Q: What is the target?

A: It is an FeS cluster biogenesis domain-containing protein from Aneurinibacillus, possibly just one domain of it.

Q: The starting sequences are these.

Target: MLRITPAAHKEAAARLKTPQRLSILGILEGGCGFMMRFSLVQGDIPGSSFDCIEEDGIMYCLDTYITKMYPEAFTLDYVENQGFRLYTDSQYMATHLKILHSVEQV

Binder, a 79-residue minibinder: DRLEREIERILEDFEEYVEREFSSLEEAKEKFKLVIEQLARLIEIKGGLSPEEKERMREKLEEYKEEYMEDIEERFERQ

The two are predicted to dock like this:
């Protein structure tokens, strides 16, 4: 399950191009223990499975791999000097996230 | 080669994670399947790979899948 704070929604609405879709990806990263790195990407990601919600014409899509590994409710937030933040009730998952314009940037 | 090395690092890290976090072979196998699915996605989305390079990496991933599954099973047999 994915929740979007009003601050995150306002910022996403200002930054996303039409059609407004934000994909939240979980990417495995090696060499630092078994860790997942998170990315925000404008648009759809072919070959990936997402759970999506719509708010005010913006689609927010959470990579199902994330919820399969961490079966918790996720919150996407924004704080001006920390960028986008992703967390659950039990832990912070990422800070200083920015919206990437293509999956090639991930 | 860089992608191949990154996949190896991820799988090695996963093996260490299995030792610390799972007491059940069934749980370890379930999570391993998710990891393999994610690595397959990584091969498909990685920029700069030709179709031939992607196919080579898919074949390599199948080899890793068999190799690491055996390693995981052996770890639980010794317990």
């Amino acid at each position: 399950m994915l929740r979007i704070t009003p601050a995150a929604h306002k910022e996403a609405a200002a930054r996303l191009k039409t059609p407004q879709r934000l994909s939240i990806l979980g990417i495995l990263e090696g060499g630092c223990g078994f860790m997942m790195r998170f990315s925000l990407v404008q648009g759809d990601i072919p070959g990936s499975s997402f759970d999506c919600i719509e708010e005010d014409g913006i689609m927010y899509c959470l990579d199902t791999y994330i919820t399969k590994m961490y079966p918790e409710a996720f919150t996407l937030d924004y704080v001006e000097n920390q960028g986008f933040r992703l967390y659950t009730d039990s832990q912070y998952m990422a800070t200083h996230l920015k919206i990437l314009h293509s999956v090639e940037q991930v | 080669d860089r992608l191949e090395r990154e996949i190896e690092r991820i799988l090695e890290d996963f093996e260490e994670y299995v030792e610390r976090e799972f007491s059940s072979l069934e749980e370890a196998k379930e999570k391993f399947k998710l990891v393999i699915e994610q690595l397959a996605r990584l091969i498909e989305i990685k920029g700069g790979l030709s179709p031939e390079e992607k196919e080579r990496m898919r074949e390599k991933l199948e080899e890793y899948k068999e190799e690491y599954m055996e390693d995981i099973e052996e770890r639980f047999e010794r317990q």

Where do they meet?

A: The binder's first two helices face a target strand around L28, a glycine-rich loop from G30 to F34, and a helix bearing Y65, K68 and M69. All structures and binding effects here are computed predictions, with no experimental measurement behind them. Each design is compared with the baseline, the best so far. Replacements are always in the binder, and the residues they touch are the target's.

Q: What does Q to M at position 38 do?

A: Q38, on the second helix, rests against the target's L28 and Y65. The replacement is predicted to stabilize the complex greatly and becomes the baseline. M38 keeps both neighbours and reaches M36, while the binder's E37 gains a hydrogen bond to Y65. A flexible, nonpolar side chain probably suits this hydrophobic patch better than an amide.

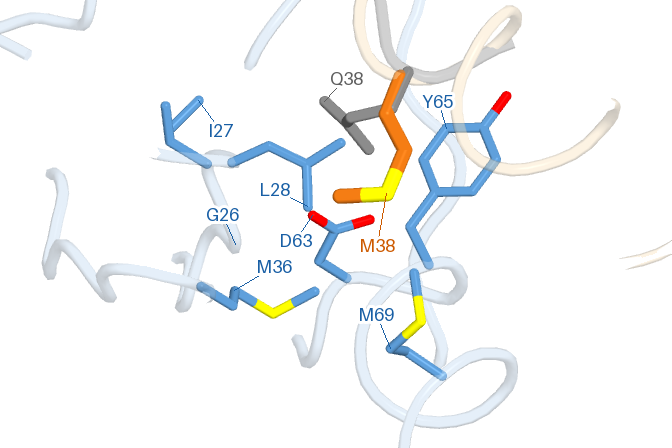
Q to M at position 38 near target L28, M36 and Y65, with the old side chain gray, the new one orange and target residues blue. Only one of the repeated predictions is pictured each time, with dashes for its possible hydrogen bonds; only those that persist from model to model count as bonds in the text.

Q: How about R to V at position 9, M to Y at 38, R to H at 41 and I to L at 45?

A: R9 touches the target's G30, M38 its hydrophobic patch, and I45 its V103. R41 lies against L25 and Y65, hydrogen-bonds to the G26 backbone and forms a salt bridge with D63. Together the replacements are predicted to destabilize the complex severely. Y38 bonds to the L28 backbone but loses M36, H41 gives up the arginine's partners, and L45 has no steady contact. Any of these losses could contribute.

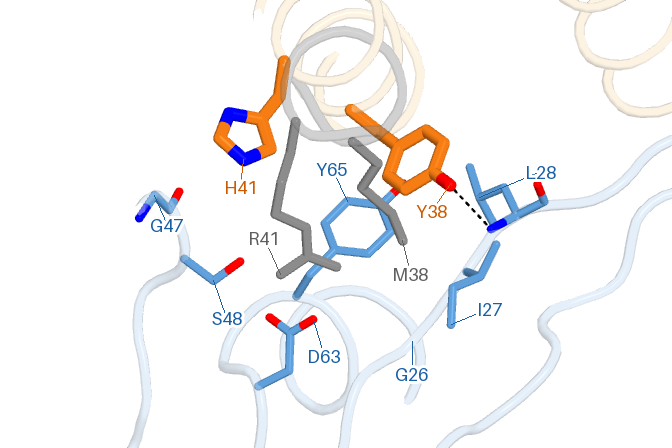
M to Y at position 38 and R to H at 41, near target G26, L28, D63 and Y65.

Q: And R to K at position 9, D to F at 13, K to M at 31 and E to R at 37?

A: R9 meets the target's G30, and D13 hydrogen-bonds to the G31 and G33 backbone. K31 touches M69, and E37 bonds to Y65. A large destabilization is predicted. F13 lies against the loop without bonding to it, while R37 loses the bond to Y65 and brings positive charge near the target's K68. Both are plausible causes.

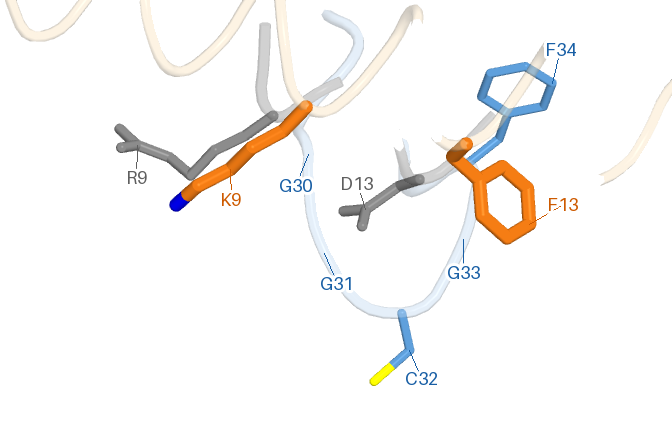
D to F at position 13 and R to K at 9, beside target G30 to F34.

Q: What about D to Y at position 13 with L to E at 34?

A: D13 holds the target's loop backbone, and L34 sits against Y65, K68 and M69. This pair is predicted to destabilize the complex sharply. No reliable binding arrangement emerges, so it is only a guess that lost loop bonds or a charge beside nonpolar groups is responsible.

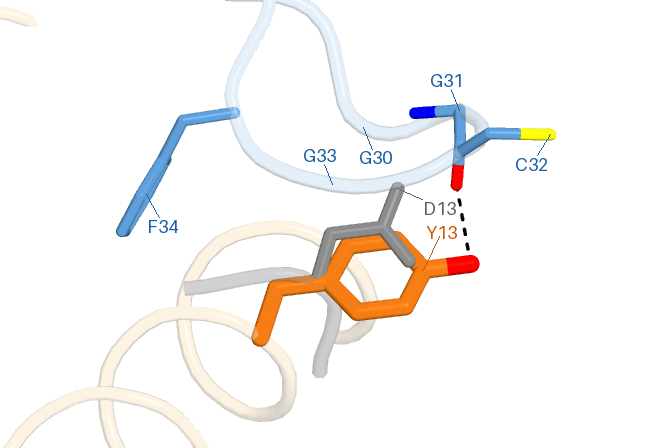
D to Y at position 13, beside target G30 to F34.

Q: What happens with Y to F at position 17?

A: Y17, on the first helix, leans on the target's F34. Predicted stability is essentially unchanged, so the baseline stays. F17 makes the same contact, suggesting that the hydroxyl contributes little.

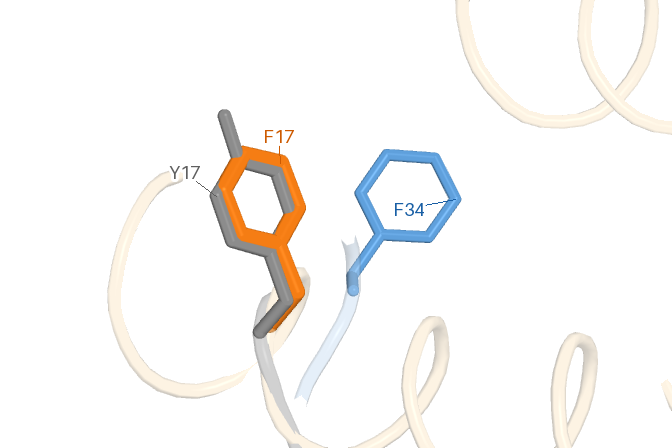
Y to F at position 17, beside target F34.

Q: And Y to L at position 17 with R to H at 41?

A: Y17 touches the target's F34, while R41 bonds to G26 and D63. The combination is predicted to destabilize the complex. L17 still reaches F34, but H41 trades those bonds for one to S48. The missing salt bridge may matter, though the leucine's share is unknown.

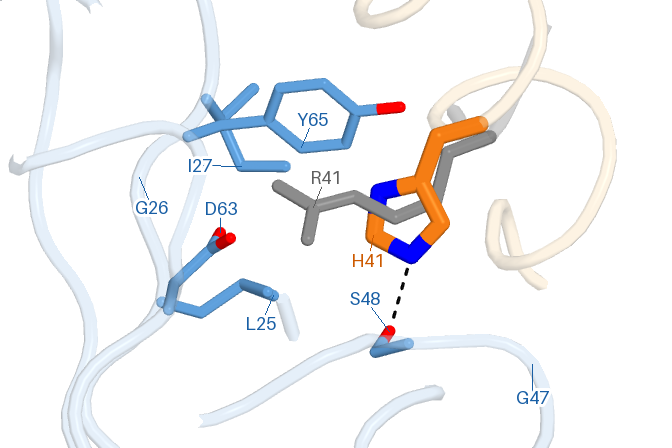
R to H at position 41, near target G26, S48, D63 and Y65.

Q: What does E to R at position 77 do?

A: E77, on the third helix, has no lasting contact with the target. The prediction shows no real change in stability, and the baseline stands. R77 also makes none, which likely explains why reversing the charge matters so little.

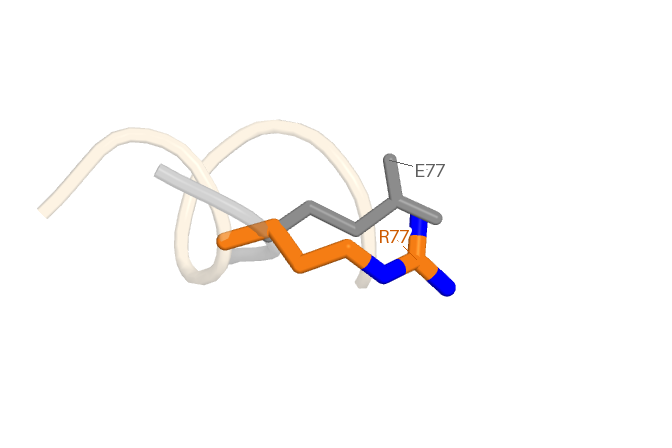
E to R at position 77, with no target residue close enough to draw.

Q: How about I to M at position 10, D to G at 13, F to L at 14 and E to A at 37?

A: I10 touches the target's L28 and E29, D13 bonds to the loop, F14 meets F34, and E37 bonds to Y65. The set is predicted to destabilize the complex heavily. M10 reaches further along the loop and L14 retains F34, but G13 and A37 cannot make the old side-chain hydrogen bonds. Glycine may also weaken the helix.

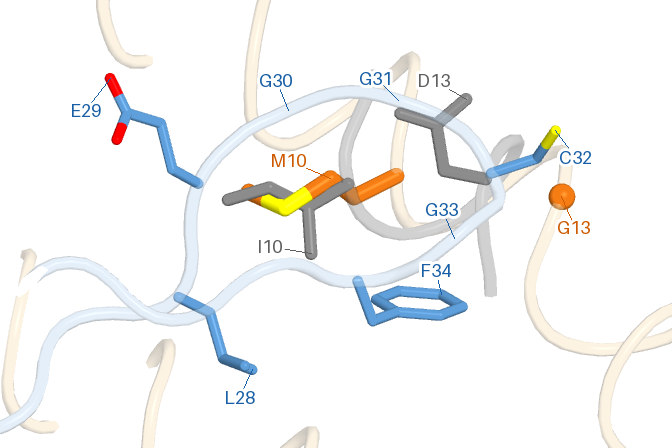
I to M at position 10 and D to G at 13, along target L28 to F34.

Q: And D to T at position 13, K to R at 31, L to R at 34 and V to L at 35?

A: Besides D13 at the loop, these involve K31 on the target's M69, L34 on Y65, K68 and M69, and V35 on L28 and F34. Strong destabilization is predicted. The binder's placement is too uncertain to read contacts from, leaving the cause unresolved.

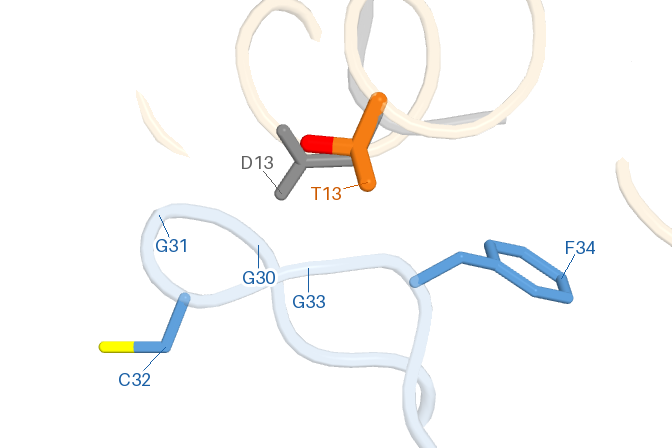
D to T at position 13, laid onto the earlier design's pose beside target G30 to F34.

Q: What about K to E at position 46?

A: K46, in a binder loop, just grazes the target's V106. The complex is predicted to be about as stable as before, so the baseline holds. E46 has no steady partner, and the lost contact was probably marginal.

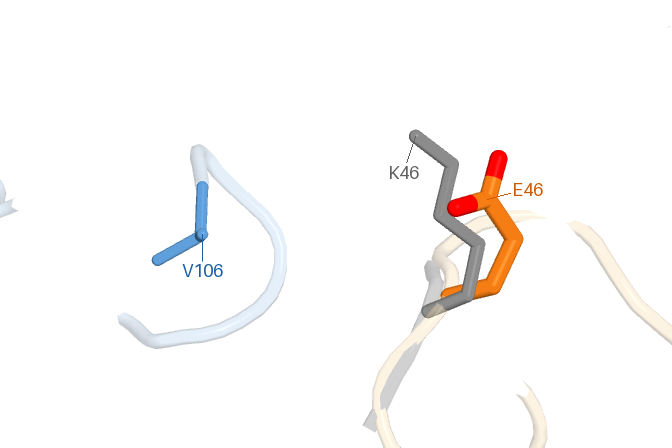
K to E at position 46, near target V106.

Q: And E to N at position 21?

A: E21, on the first helix, makes no consistent target contact. The predicted effect is neutral, and the replacement is not kept. N21 likewise appears to lie outside the interface.

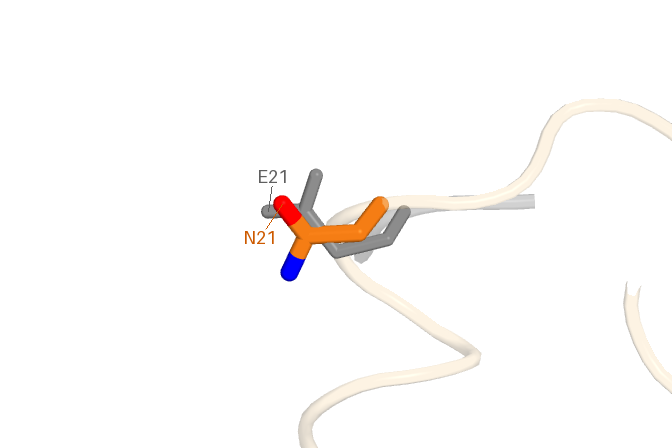
E to N at position 21, with no target residue near enough to show.

Q: What does G to N at position 47 do?

A: The binder's loop residue G47 brushes the target's E104. Stability is predicted to stay much the same, as does the baseline. N47 settles against E104, but this peripheral contact seems to add little.

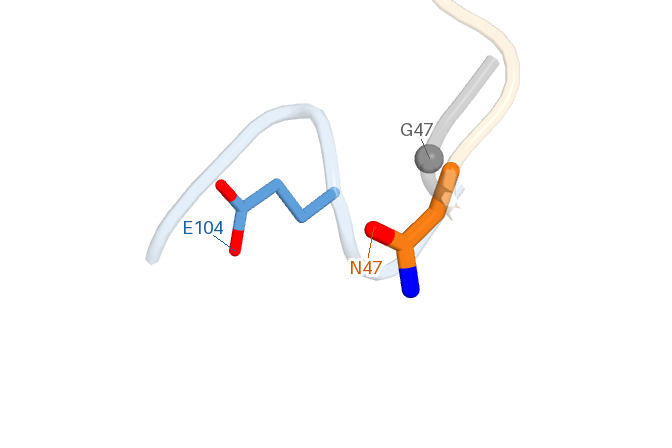
G to N at position 47, beside target E104.

Q: What happens with R to L at position 41?

A: R41 touches the target's L25 and Y65 and bonds to G26 and D63. This replacement alone is predicted to destabilize the complex greatly. L41 meets only the target's G47 and S48. Nonpolar bulk apparently cannot substitute for arginine's reach, charge and hydrogen bonding.

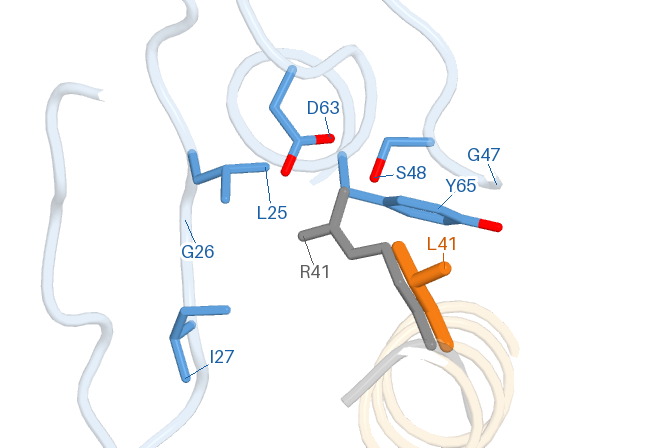
R to L at position 41, near target G26, G47, S48 and D63.

Q: And R to S at position 41?

A: The same arginine, linked to the target's G26 and D63, is replaced. A large destabilization is again predicted. S41 only skims G47, S48 and Y65, and the binder's E37 loses its bond to Y65. Polarity alone seems insufficient in such a short, uncharged side chain.

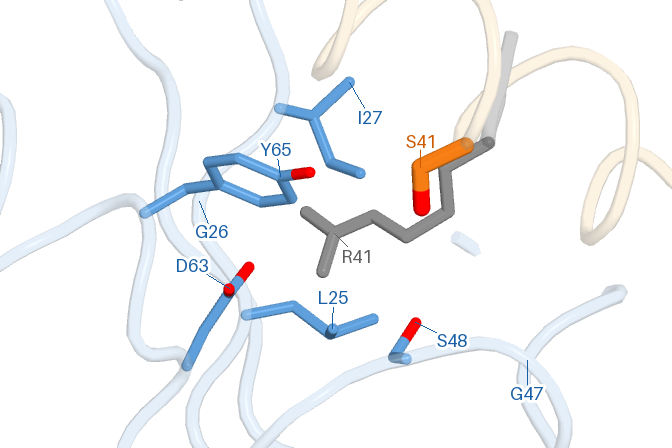
R to S at position 41, near target G26, S48, D63 and Y65.

Q: How about L to Q at position 42 with P to E at 51?

A: L42 rests on the target's I27, while P51, on the third helix, has no steady partner. The pair is predicted to stabilize the complex and joins M38 in the baseline. Q42 keeps I27 and hydrogen-bonds to the L28 backbone, and the binder's L39 now touches L28 too. An amide may suit this strand's available backbone, though E51, still without contacts, could help indirectly.

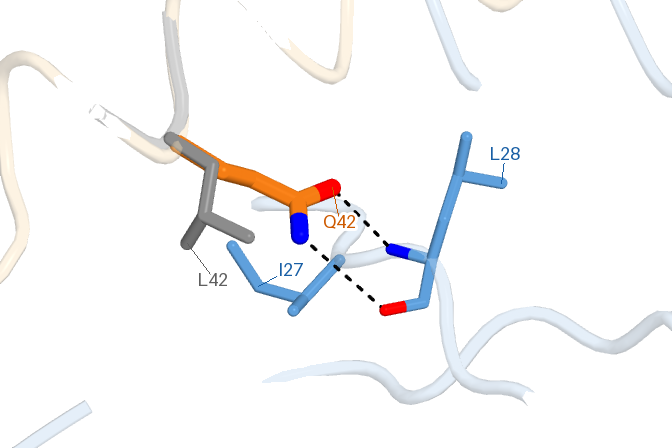
L to Q at position 42, beside target I27 and L28.

Q: And D to E at position 13 with F to A at 14?

A: D13 bonds to the target's G31 and G33 backbone, and F14 presses on F34. These are predicted to destabilize the complex. E13 bonds to the G31 and F34 backbone, and A14 still touches F34. The longer acid may fit less well, or alanine may cover too little of the ring.

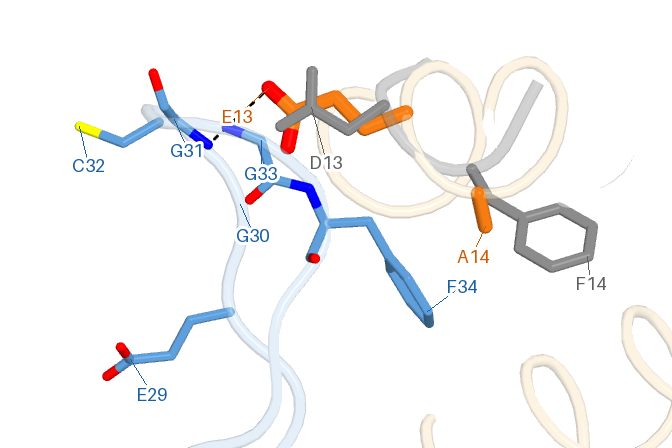
D to E at position 13 and F to A at 14, beside target E29 to F34.

Q: What does I to F at position 45 do?

A: The binder's I45 touches the target's V103. No appreciable change in stability is predicted, so isoleucine stays. F45 adds the target's L25, I27 and I45, while the binder's R41 loses L25. The contacts do not clearly explain why the broader coverage brings no gain.

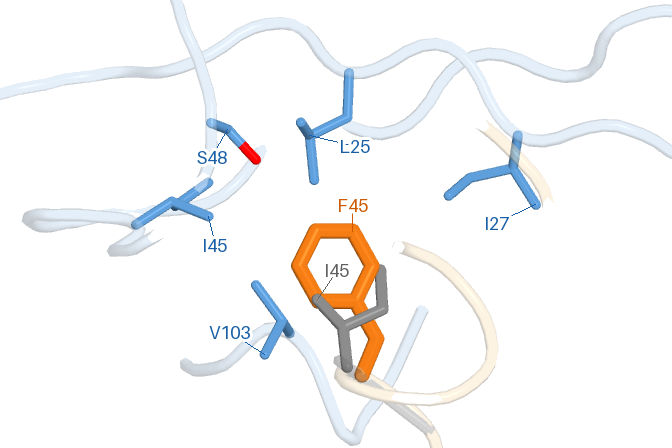
I to F at position 45, among target L25, I27, I45 and V103.

Q: What about R to Q at position 9, E to L at 15, L to V at 34 and Y to W at 64?

A: R9 lightly brushes the target's G30 and G31, L34 meets Y65, K68 and M69, and E15 and Y64 have no steady partners. The group is predicted to stabilize the complex and becomes the baseline. Q9 lies closer against both glycines, V34 keeps the leucine's partners, and L15 and W64 stay off the interface. The binder's V35 gains M69 and its M38 gains G26, although D13 loses its bond to G33. The fit may be snugger, but no single replacement can be credited.

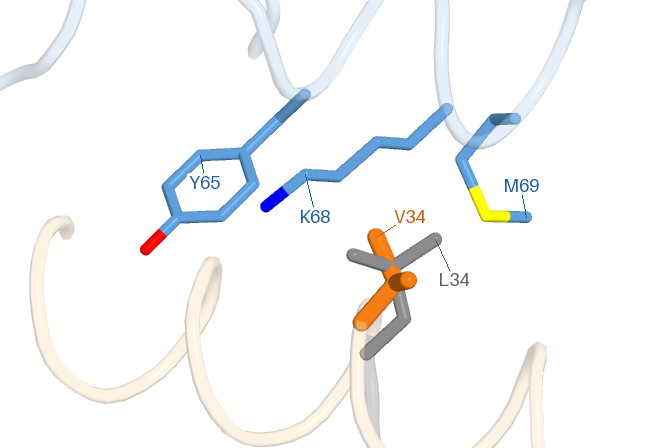
L to V at position 34, beside target Y65, K68 and M69.

Q: Which design is best overall?

A: That one, carrying Q9, L15, V34, M38, Q42, E51 and W64. It is predicted to form a far more stable complex than the start, with a confidently modelled interface.

Its sequence is: DRLEREIEQILEDFLEYVEREFSSLEEAKEKFKVVIEMLARQIEIKGGLSEEEKERMREKLEEWKEEYMEDIEERFERQ

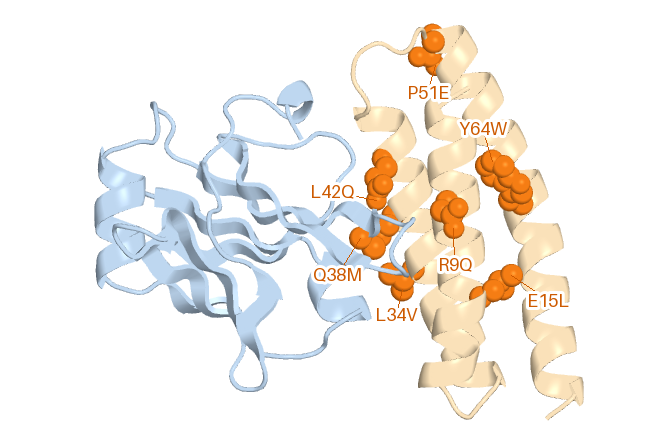
The final complex, with the target pale blue, the binder pale orange and side chains differing from the start as orange spheres.

Q: What does this target want from a binder?

A: The predictions most clearly favor methionine at binder position 38, against the target's L28, M36 and Y65, and arginine at 41, reaching the G26 backbone and D63. Less directly, they favor aspartate at 13 for the loop backbone, glutamate at 37 for Y65, and glutamine at 42 for the L28 backbone. Nonpolar or aromatic binder side chains at 10, 14, 17 and 35 surround the target's F34, while one at 34 covers Y65 and M69.

They argue against leucine or serine at binder position 41. Replacing D13 or putting a charge at 34 also looks risky, though both occur only alongside other replacements. Extra bulk at 45 and the replacements at 21, 46, 47 and 77 offer no clear predicted benefit.